Student: The target is the transcriptional repressor SdpR: MGDVFKALADPTRRAILDELTDRDGQTLFEICGRLIARHGLGSSRQAISQHLEVLAQAGLVETRRDGRYKFHYINTEPLEPIVERWLRTPDWNTPEKDTGGSGDQNEEGATT

The starting design is an antibody Fv: VH: QVQLQESGPGLVKPSETLSLTCTVSGFSISLSNYHWVRQAPGKGLEWLGVIDPDGEAYYNTPFTSRLTISVDTSKNQFSLKLSSVTAADTAVYYCARQLNNYFRHWGQGTLVTVSS VL: EIVLTQSPDFQSVTPKEKVTITCRASQSIDSSLHWYQQKPDQSPKLLIKHSSILQSGIPSRFSGSGSGTDFTLTINSLEAEDAATYYCQQLYSYPATFGQGTKLEIK

The two are predicted to dock like this:
Amino acid sequence: MGDVFKALADPTRRAILDELTDRDGQTLFEICGRLIARHGLGSSRQAISQHLEVLAQAGLVETRRDGRYKFHYINTEPLEPIVERWLRTPDWNTPEKDTGGSGDQNEEGATT
Amino acid sequence: QVQLQESGPGLVKPSETLSLTCTVSGFSISLSNYHWVRQAPGKGLEWLGVIDPDGEAYYNTPFTSRLTISVDTSKNQFSLKLSSVTAADTAVYYCARQLNNYFRHWGQGTLVTVSS
Amino acid sequence: EIVLTQSPDFQSVTPKEKVTITCRASQSIDSSLHWYQQKPDQSPKLLIKHSSILQSGIPSRFSGSGSGTDFTLTINSLEAEDAATYYCQQLYSYPATFGQGTKLEIK
């Protein structure tokens, strides 16, 4: 599985994910057209195909074939550990004794 | 990793209200749609309803007068209340998390029996 | 409401055989058809999404195909552990619906 953080670091790859969020299940041709029209990104089909492969290796894009067409779908599951890791709210009400001011009871948030 | 767990009474008397809670861990309840699905013994899966991140619910047609789904974001929980139950409401109740248009994560299910 | 009709309702199968289960939607749902496996006393488990995309961790003997109204789940070489009930599901539009289920048993 490729590195999700590396996959997200590129602005074109983030734009691809934005377009798949807006309309899932697109061919390479459709993605390229939407990137031009909506993001002003005129990258070649070869460059976008390479970006899609990087996204697929990270698990963020999955593909389905229907005849000769290849449809690309966003998969946000690899992003879930990031949310769990850094977006959780502690379940106590006081910042910890450290300089960060967060409580020292870093149990899972409201998931009791 | 995302986990869901149903809790609530396993026995409810006819005409009373069935009340269940789903506790979500590993993901914020404010970032997905969450669903209730039930399964009567020996029968198939029946979709009951959904609640979205804004706290708006949508119910399957047969349940619109009896079903309430609500969310408590501070506890990372969502709940089901089904009023005026009968024996026909005896089922295993599942909570589920939506990803795209499919149910990626399911609770273990809890059997609720409606009996005197 | 979109009705999903599975076939067959029940099938008794010898290990290593190819098994085919169909799901027919009452109107087109494009590729928005998903498959679940449910073993006795367990919750449903996602197998296939978007008609033919295999969920991570699912054995490659499972596959799916179809679009529009006619969809197929295939188990290419049945294993004993595949004895379960299989459901198709859509949320192309509300309300979400499931097929009635297909129960597979091992001979």

How does it sit?

Tutor: Every structure and outcome here comes from a prediction model, with nothing measured in a lab. Numbering runs sequentially along each chain; binder residues carry HC (heavy) or LC (light), and unprefixed residues are the target's.

On the target's helical surface, HC R97 forms a salt bridge with E80, and HC R104 with E77. HC L99 rests against E77, HC F27 against E80 and V83, and HC L31 against V83, while HC N100 hydrogen-bonds to loop residue D24. On the strands, LC K49 pairs with E62, LC I53 covers E62, T63, R64 and Y73, LC H50 leans on Y73, and LC S31 hydrogen-bonds to R64 and Y73. Each trial is compared with the template, the best design so far.

Student: What does HC L31M + HC Y102H do? The leucine meets V83, and the tyrosine grazes N75.

Tutor: It ranks lower. The model cannot place this variant reliably, so contacts don't reveal which swap is responsible.

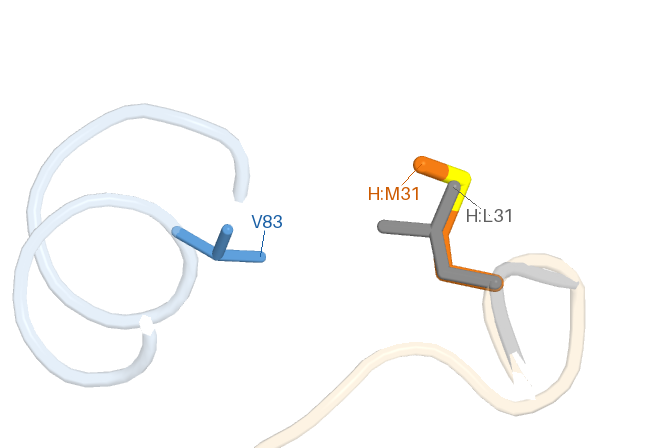
HC L31M near V83, overlaid on the template's pose, with the old side chain gray, the new orange and target residues blue. Throughout, dashed lines are the polar contacts of just the one model drawn; the text counts only contacts that most of the models share.

Student: And HC G26E + HC R104Q? The glycine lies at the edge of E84, and the arginine pairs with E77.

Tutor: Predicted affinity decreases sharply, with no dependable pose. Adding a negative charge and removing a positive one, both beside target glutamates, plausibly spoils the charge match.

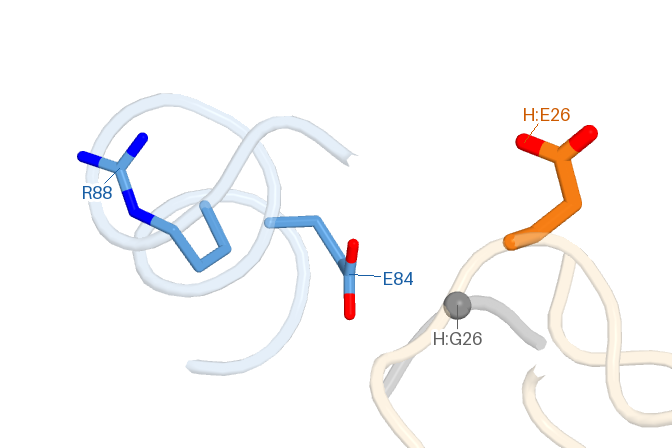
HC G26E with target E84 and R88.

Student: How about HC H105S + LC S52G + LC I53L? The histidine brushes E77 and E80, the serine brushes R64, and the isoleucine spans the strands.

Tutor: That is a predicted loss. HC S105 has no stable contact, LC G52 still brushes R64, and LC L53 loses T63. LC H50 gains a backbone hydrogen bond to R64, but LC S31 stops packing there. Leucine's different branching may fit less well, though that swap isn't isolated.

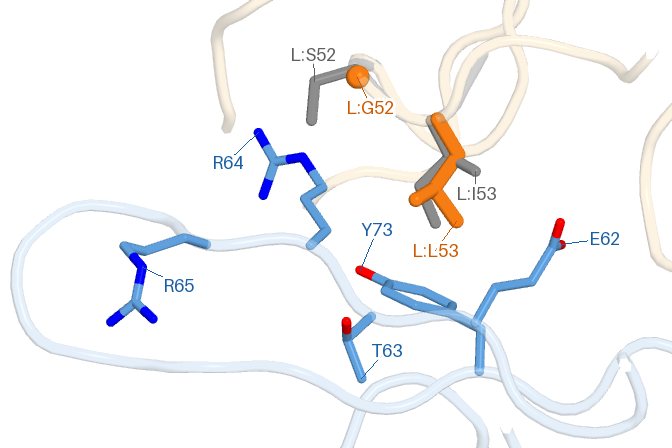
LC I53L + LC S52G with target E62, T63, R64, R65 and Y73.

Student: In HC S28P + LC Y94R, neither original residue holds a target contact. What happens?

Tutor: It ranks higher and becomes the template. HC P28 now sits against V83, while LC R94 makes no lasting contact. Proline offers a nonpolar ring to the valine and may stiffen CDR-H1, but either swap could contribute.

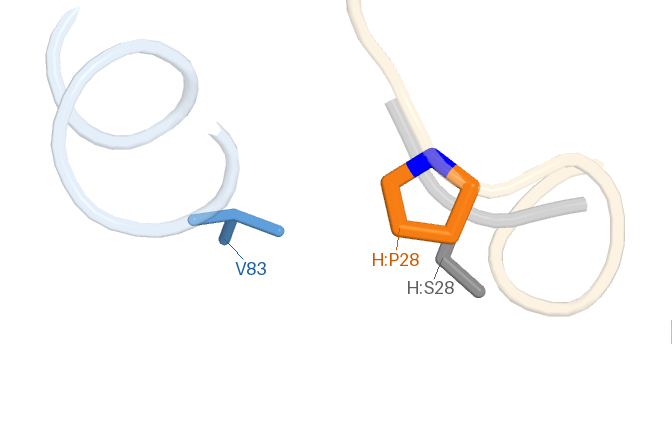
HC S28P with target V83.

Student: What about HC R97N + HC N100Y + LC Q55N? These residues respectively pair with E80, bond to D24 and skim E77.

Tutor: The variant is far less likely to bind, by the model, and its placement is uncertain. Short, neutral asparagine cannot replace a salt bridge, and tyrosine may be too bulky beside D24.

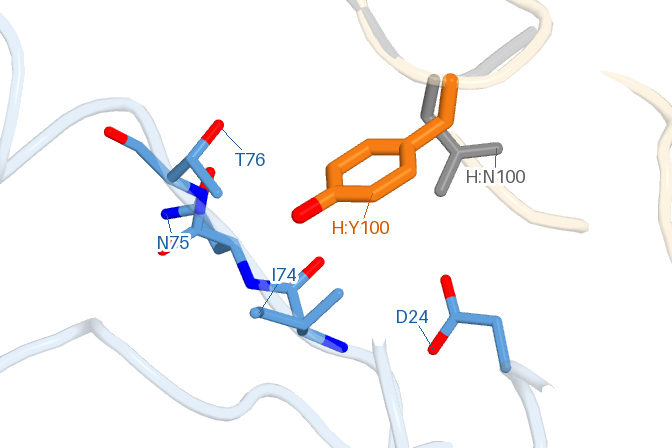
HC N100Y overlaid on the template's pose, with target D24, I74, N75 and T76.

Student: And HC G26N + HC L99W? The glycine borders E84, and in this template the leucine lightly touches N75, T76, E77 and E80.

Tutor: It ranks much lower. No reliable pose emerges, so crowding by the large tryptophan ring is only a possible explanation.

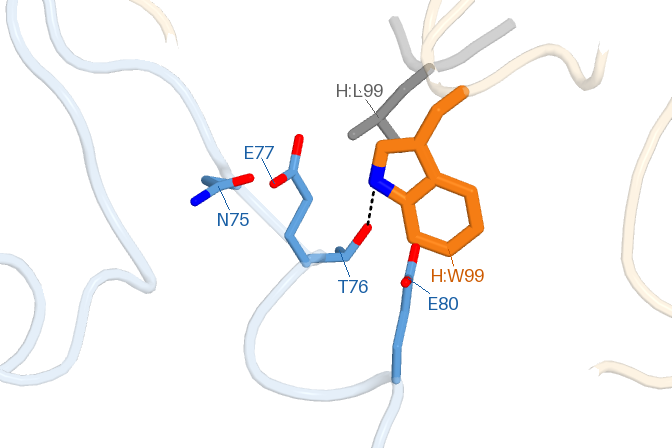
HC L99W with target N75, T76, E77 and E80.

Student: HC G26A + LC S31K changes that same glycine and the serine bonded to R64 and Y73. How does it fare?

Tutor: It is expected to reduce affinity. The pose shifts: HC A26 meets E84, LC K31 lies against F71 and forms a salt bridge with D66, and HC P28 and HC N76 reach W92. These additions may not repay the serine's lost hydrogen bonds; new contacts alone don't make a better design.

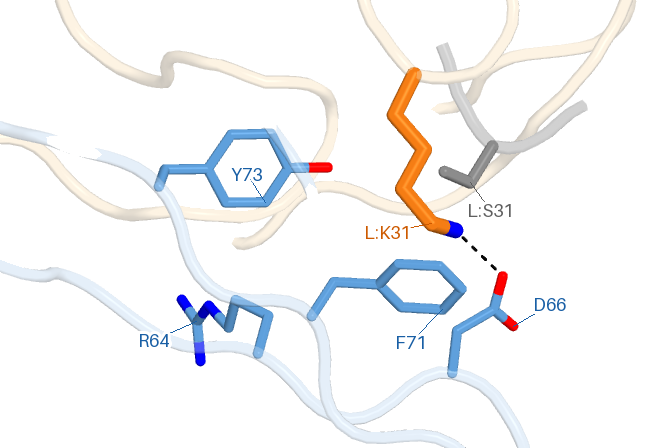
LC S31K with target R64, D66, F71 and Y73.

Student: What follows from HC R97N + LC K49Y, at the residues paired with E80 and E62?

Tutor: A large predicted loss, without a trustworthy pose. Each chain gives up a positive partner for a target glutamate, which probably weakens both parts of the interface.

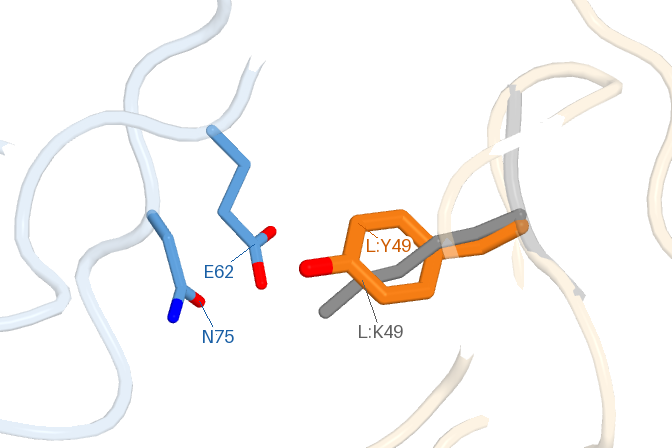
LC K49Y overlaid on the template's pose, with target E62 and N75.

Student: And HC R104K + LC S52R, changing the partner of E77 and the serine that grazes R64?

Tutor: Predicted affinity decreases steeply, and the binding mode is unresolved. Lysine keeps the charge but lacks arginine's reach and flat hydrogen-bonding group, while the new arginine may repel R64. Either could matter.

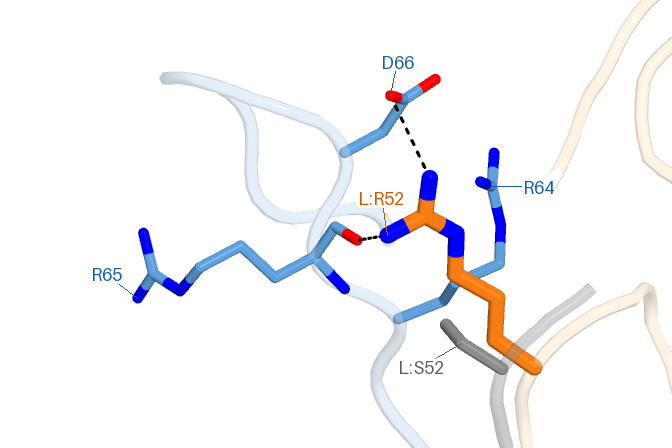
LC S52R with target R64, R65 and D66.

Student: HC Y58D replaces a CDR-H2 tyrosine with no consistent target contact. What is the result?

Tutor: A predicted gain, so it joins the template. The aspartate has no consistent contact either. This swap is isolated, but the contacts don't explain its effect.

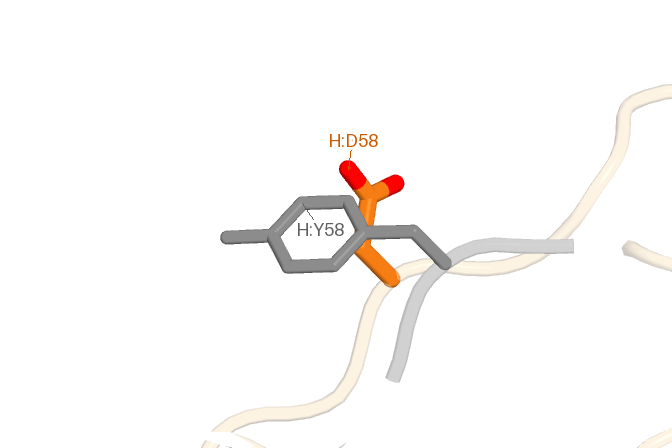
HC Y58D, with no target residue close enough to draw.

Student: How does HC H105K + LC I53E compare? The histidine skims E77 and E80; the isoleucine covers E62, T63, R64 and Y73.

Tutor: It ranks far lower, with no convincing placement. A likely factor is glutamate replacing a nonpolar packing surface and bringing negative charge beside E62.

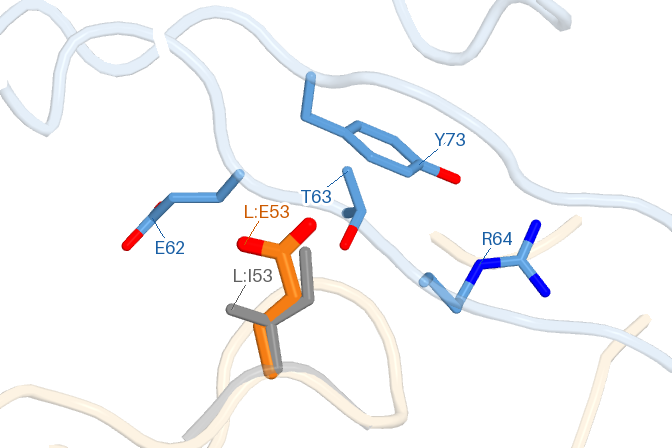
LC I53E overlaid on the template's pose, with target E62, T63, R64 and Y73.

Student: What of LC S52Y + LC I53Y? That changes the same isoleucine and its neighbor, which now rests on R64.

Tutor: The pair is expected to reduce affinity greatly, and the model settles on no clear pose. Two adjacent aromatic rings may be more than CDR-L2 can fit against the strands.

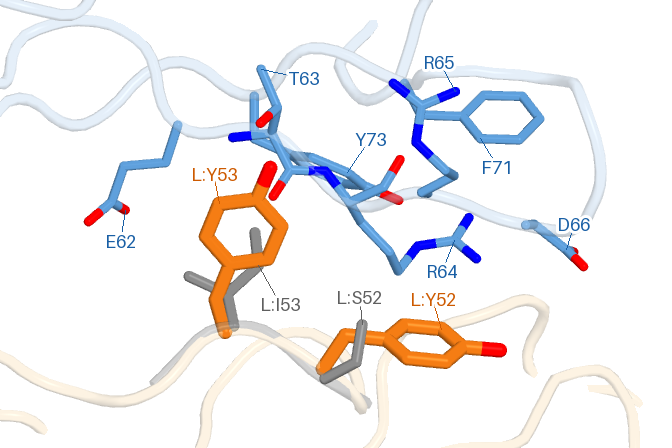
LC I53Y + LC S52Y overlaid on the template's pose, with target residues including E62, T63, R64 and Y73.

Student: And HC R104G + LC S31G + LC S51A? The arginine pairs with E77, LC S31 bonds to R64 and Y73, and LC S51 has no regular partner.

Tutor: This is less likely to bind, by the model. In a shifted pose, HC G104 loses E77, LC G31 and LC A51 only brush R64, and LC S67 hydrogen-bonds to D66. Losing the salt bridge and the original hydrogen bonds probably outweighs that addition.

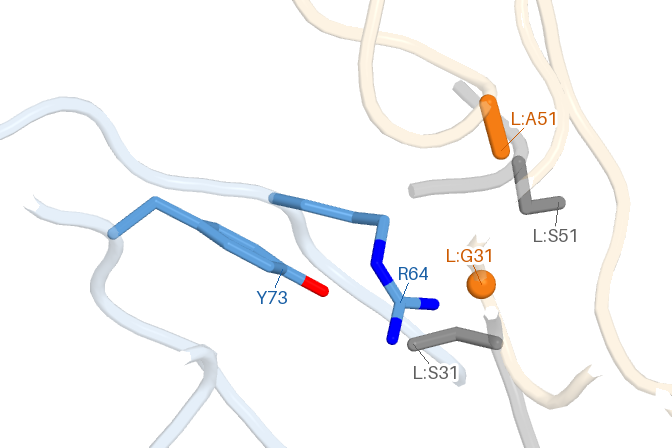
LC S31G + LC S51A with target R64 and Y73.

Student: What about HC R97N + LC S52Q + LC Q55R? The originals pair with E80, rest on R64 and graze E77, respectively.

Tutor: Predicted affinity decreases. The binder moves, HC N97 only skims E80, and LC R55 finds no stable partner. LC Q52 keeps R64 and hydrogen-bonds to the backbone of R65, while HC V2 packs against E80 and HC H105 hydrogen-bonds to it. These contacts may partly offset the missing salt bridge, since the other trials containing HC R97N fall further.

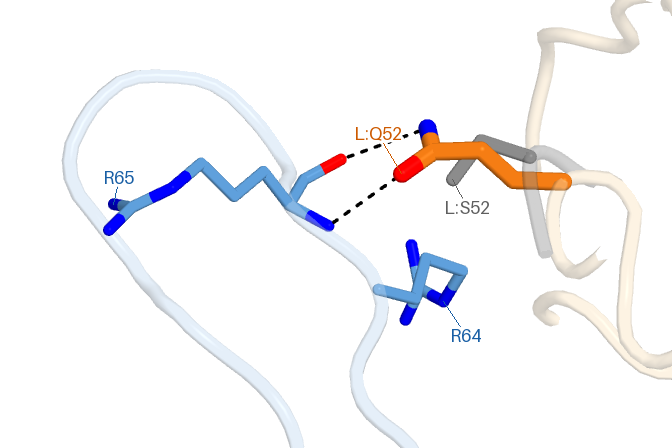
LC S52Q with target R64 and R65.

Student: HC F27K + LC S52E replaces the ring lying on E80 and V83 and the serine on R64. How does it rank?

Tutor: Much lower, with no credible pose. Both new charges look complementary on paper, but lysine may be a poor substitute for nonpolar packing beside V83. The glutamate's share is unknown.

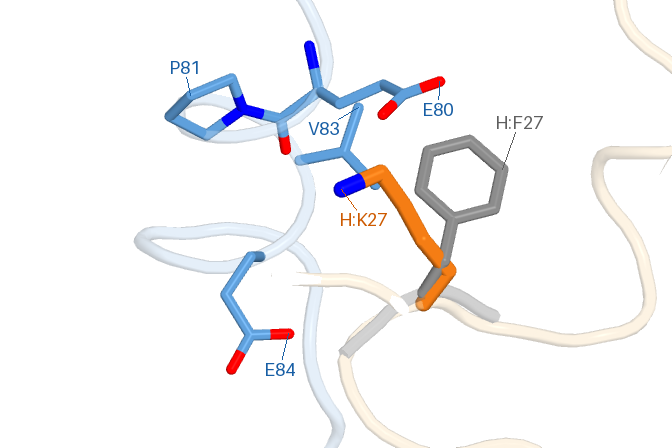
HC F27K overlaid on the template's pose, with target E80, P81, V83 and E84.

Student: And HC F27I + LC S52G, at the same positions?

Tutor: It ranks about the same, so the template stays. HC I27 keeps E80 but loses V83, and LC G52 only grazes R64. LC H50 gains a backbone hydrogen bond to R64, and LC S67 bonds to D66. A nonpolar side chain may suffice at HC 27, although those new bonds could mask a cost.

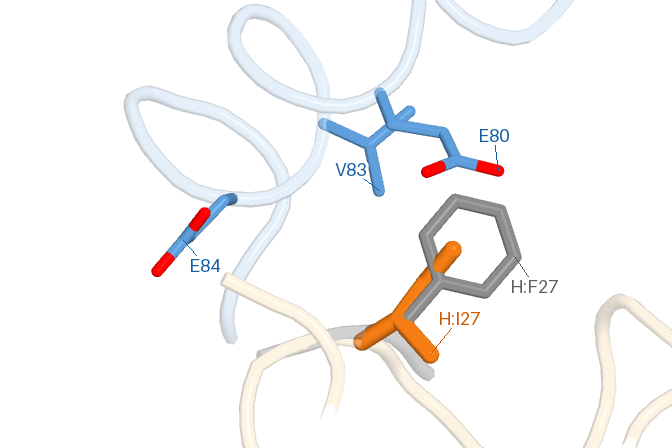
HC F27I with target E80, V83 and E84.

Student: What does HC G26Q + HC I29V + HC E56S do? The glycine just reaches E84, and the others have no persistent contact.

Tutor: Predicted affinity increases, making this the template. HC Q26 packs against E84, while HC V29 and HC S56 still lack steady contacts. Glutamine may help by reaching the glutamate without charge repulsion, but the credit belongs to the swaps as a group.

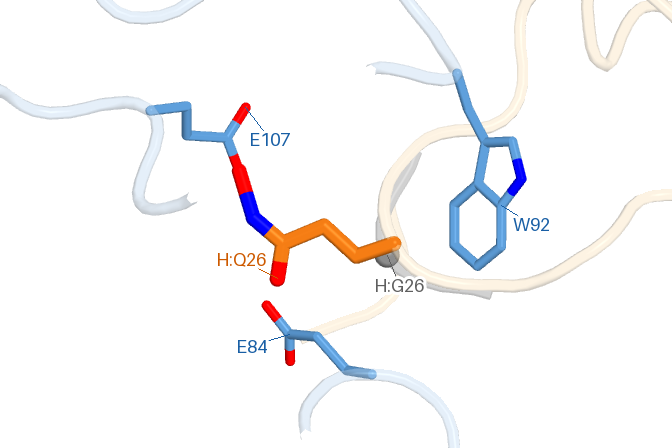
HC G26Q with target E84, W92 and E107, the old binder overlaid on the new pose.

Student: Which design is best overall?

Tutor: The one carrying HC G26Q + HC S28P + HC I29V + HC E56S + HC Y58D + LC Y94R: VH: QVQLQESGPGLVKPSETLSLTCTVSQFPVSLSNYHWVRQAPGKGLEWLGVIDPDGSADYNTPFTSRLTISVDTSKNQFSLKLSSVTAADTAVYYCARQLNNYFRHWGQGTLVTVSS VL: EIVLTQSPDFQSVTPKEKVTITCRASQSIDSSLHWYQQKPDQSPKLLIKHSSILQSGIPSRFSGSGSGTDFTLTINSLEAEDAATYYCQQLYSRPATFGQGTKLEIK

It ranks far higher than the start, and its predicted interface is moderately confident.

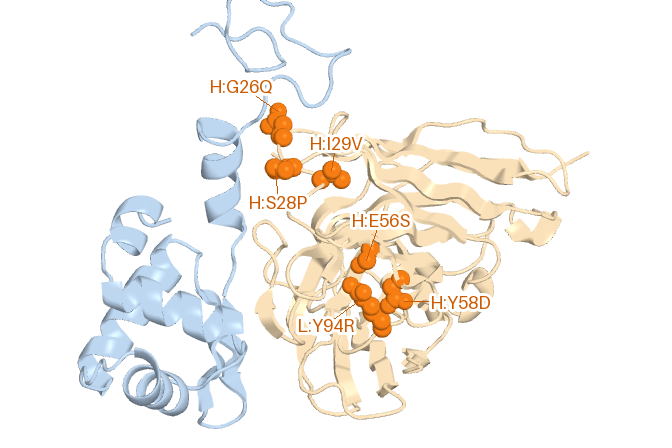
The final complex, with the target pale blue, the binder pale orange and side chains that differ from the start as orange spheres.

Student: So what does this target want from a binder?

Tutor: The predictions favor positive partners for its glutamates: HC R97 for E80, HC R104 for E77 and LC K49 for E62. They favor compact hydrogen bonders, with LC S31 at R64 and Y73 and HC N100 at D24. Packing comes from nonpolar LC I53 on the strands, beside LC H50 and a small LC S52, and from HC L99, HC F27 and HC P28 along the helical surface. Neutral HC Q26 extends that contact to E84.

They disfavor designs that remove those salt bridges, put charge at HC 27, LC 52 or LC 53, or add large rings at HC 99, HC 100, LC 52 or LC 53. These lessons rest on combined swaps, so each position's share is inferred. Residues outside the contact surface also deserve attention, as the predicted gain from HC Y58D shows.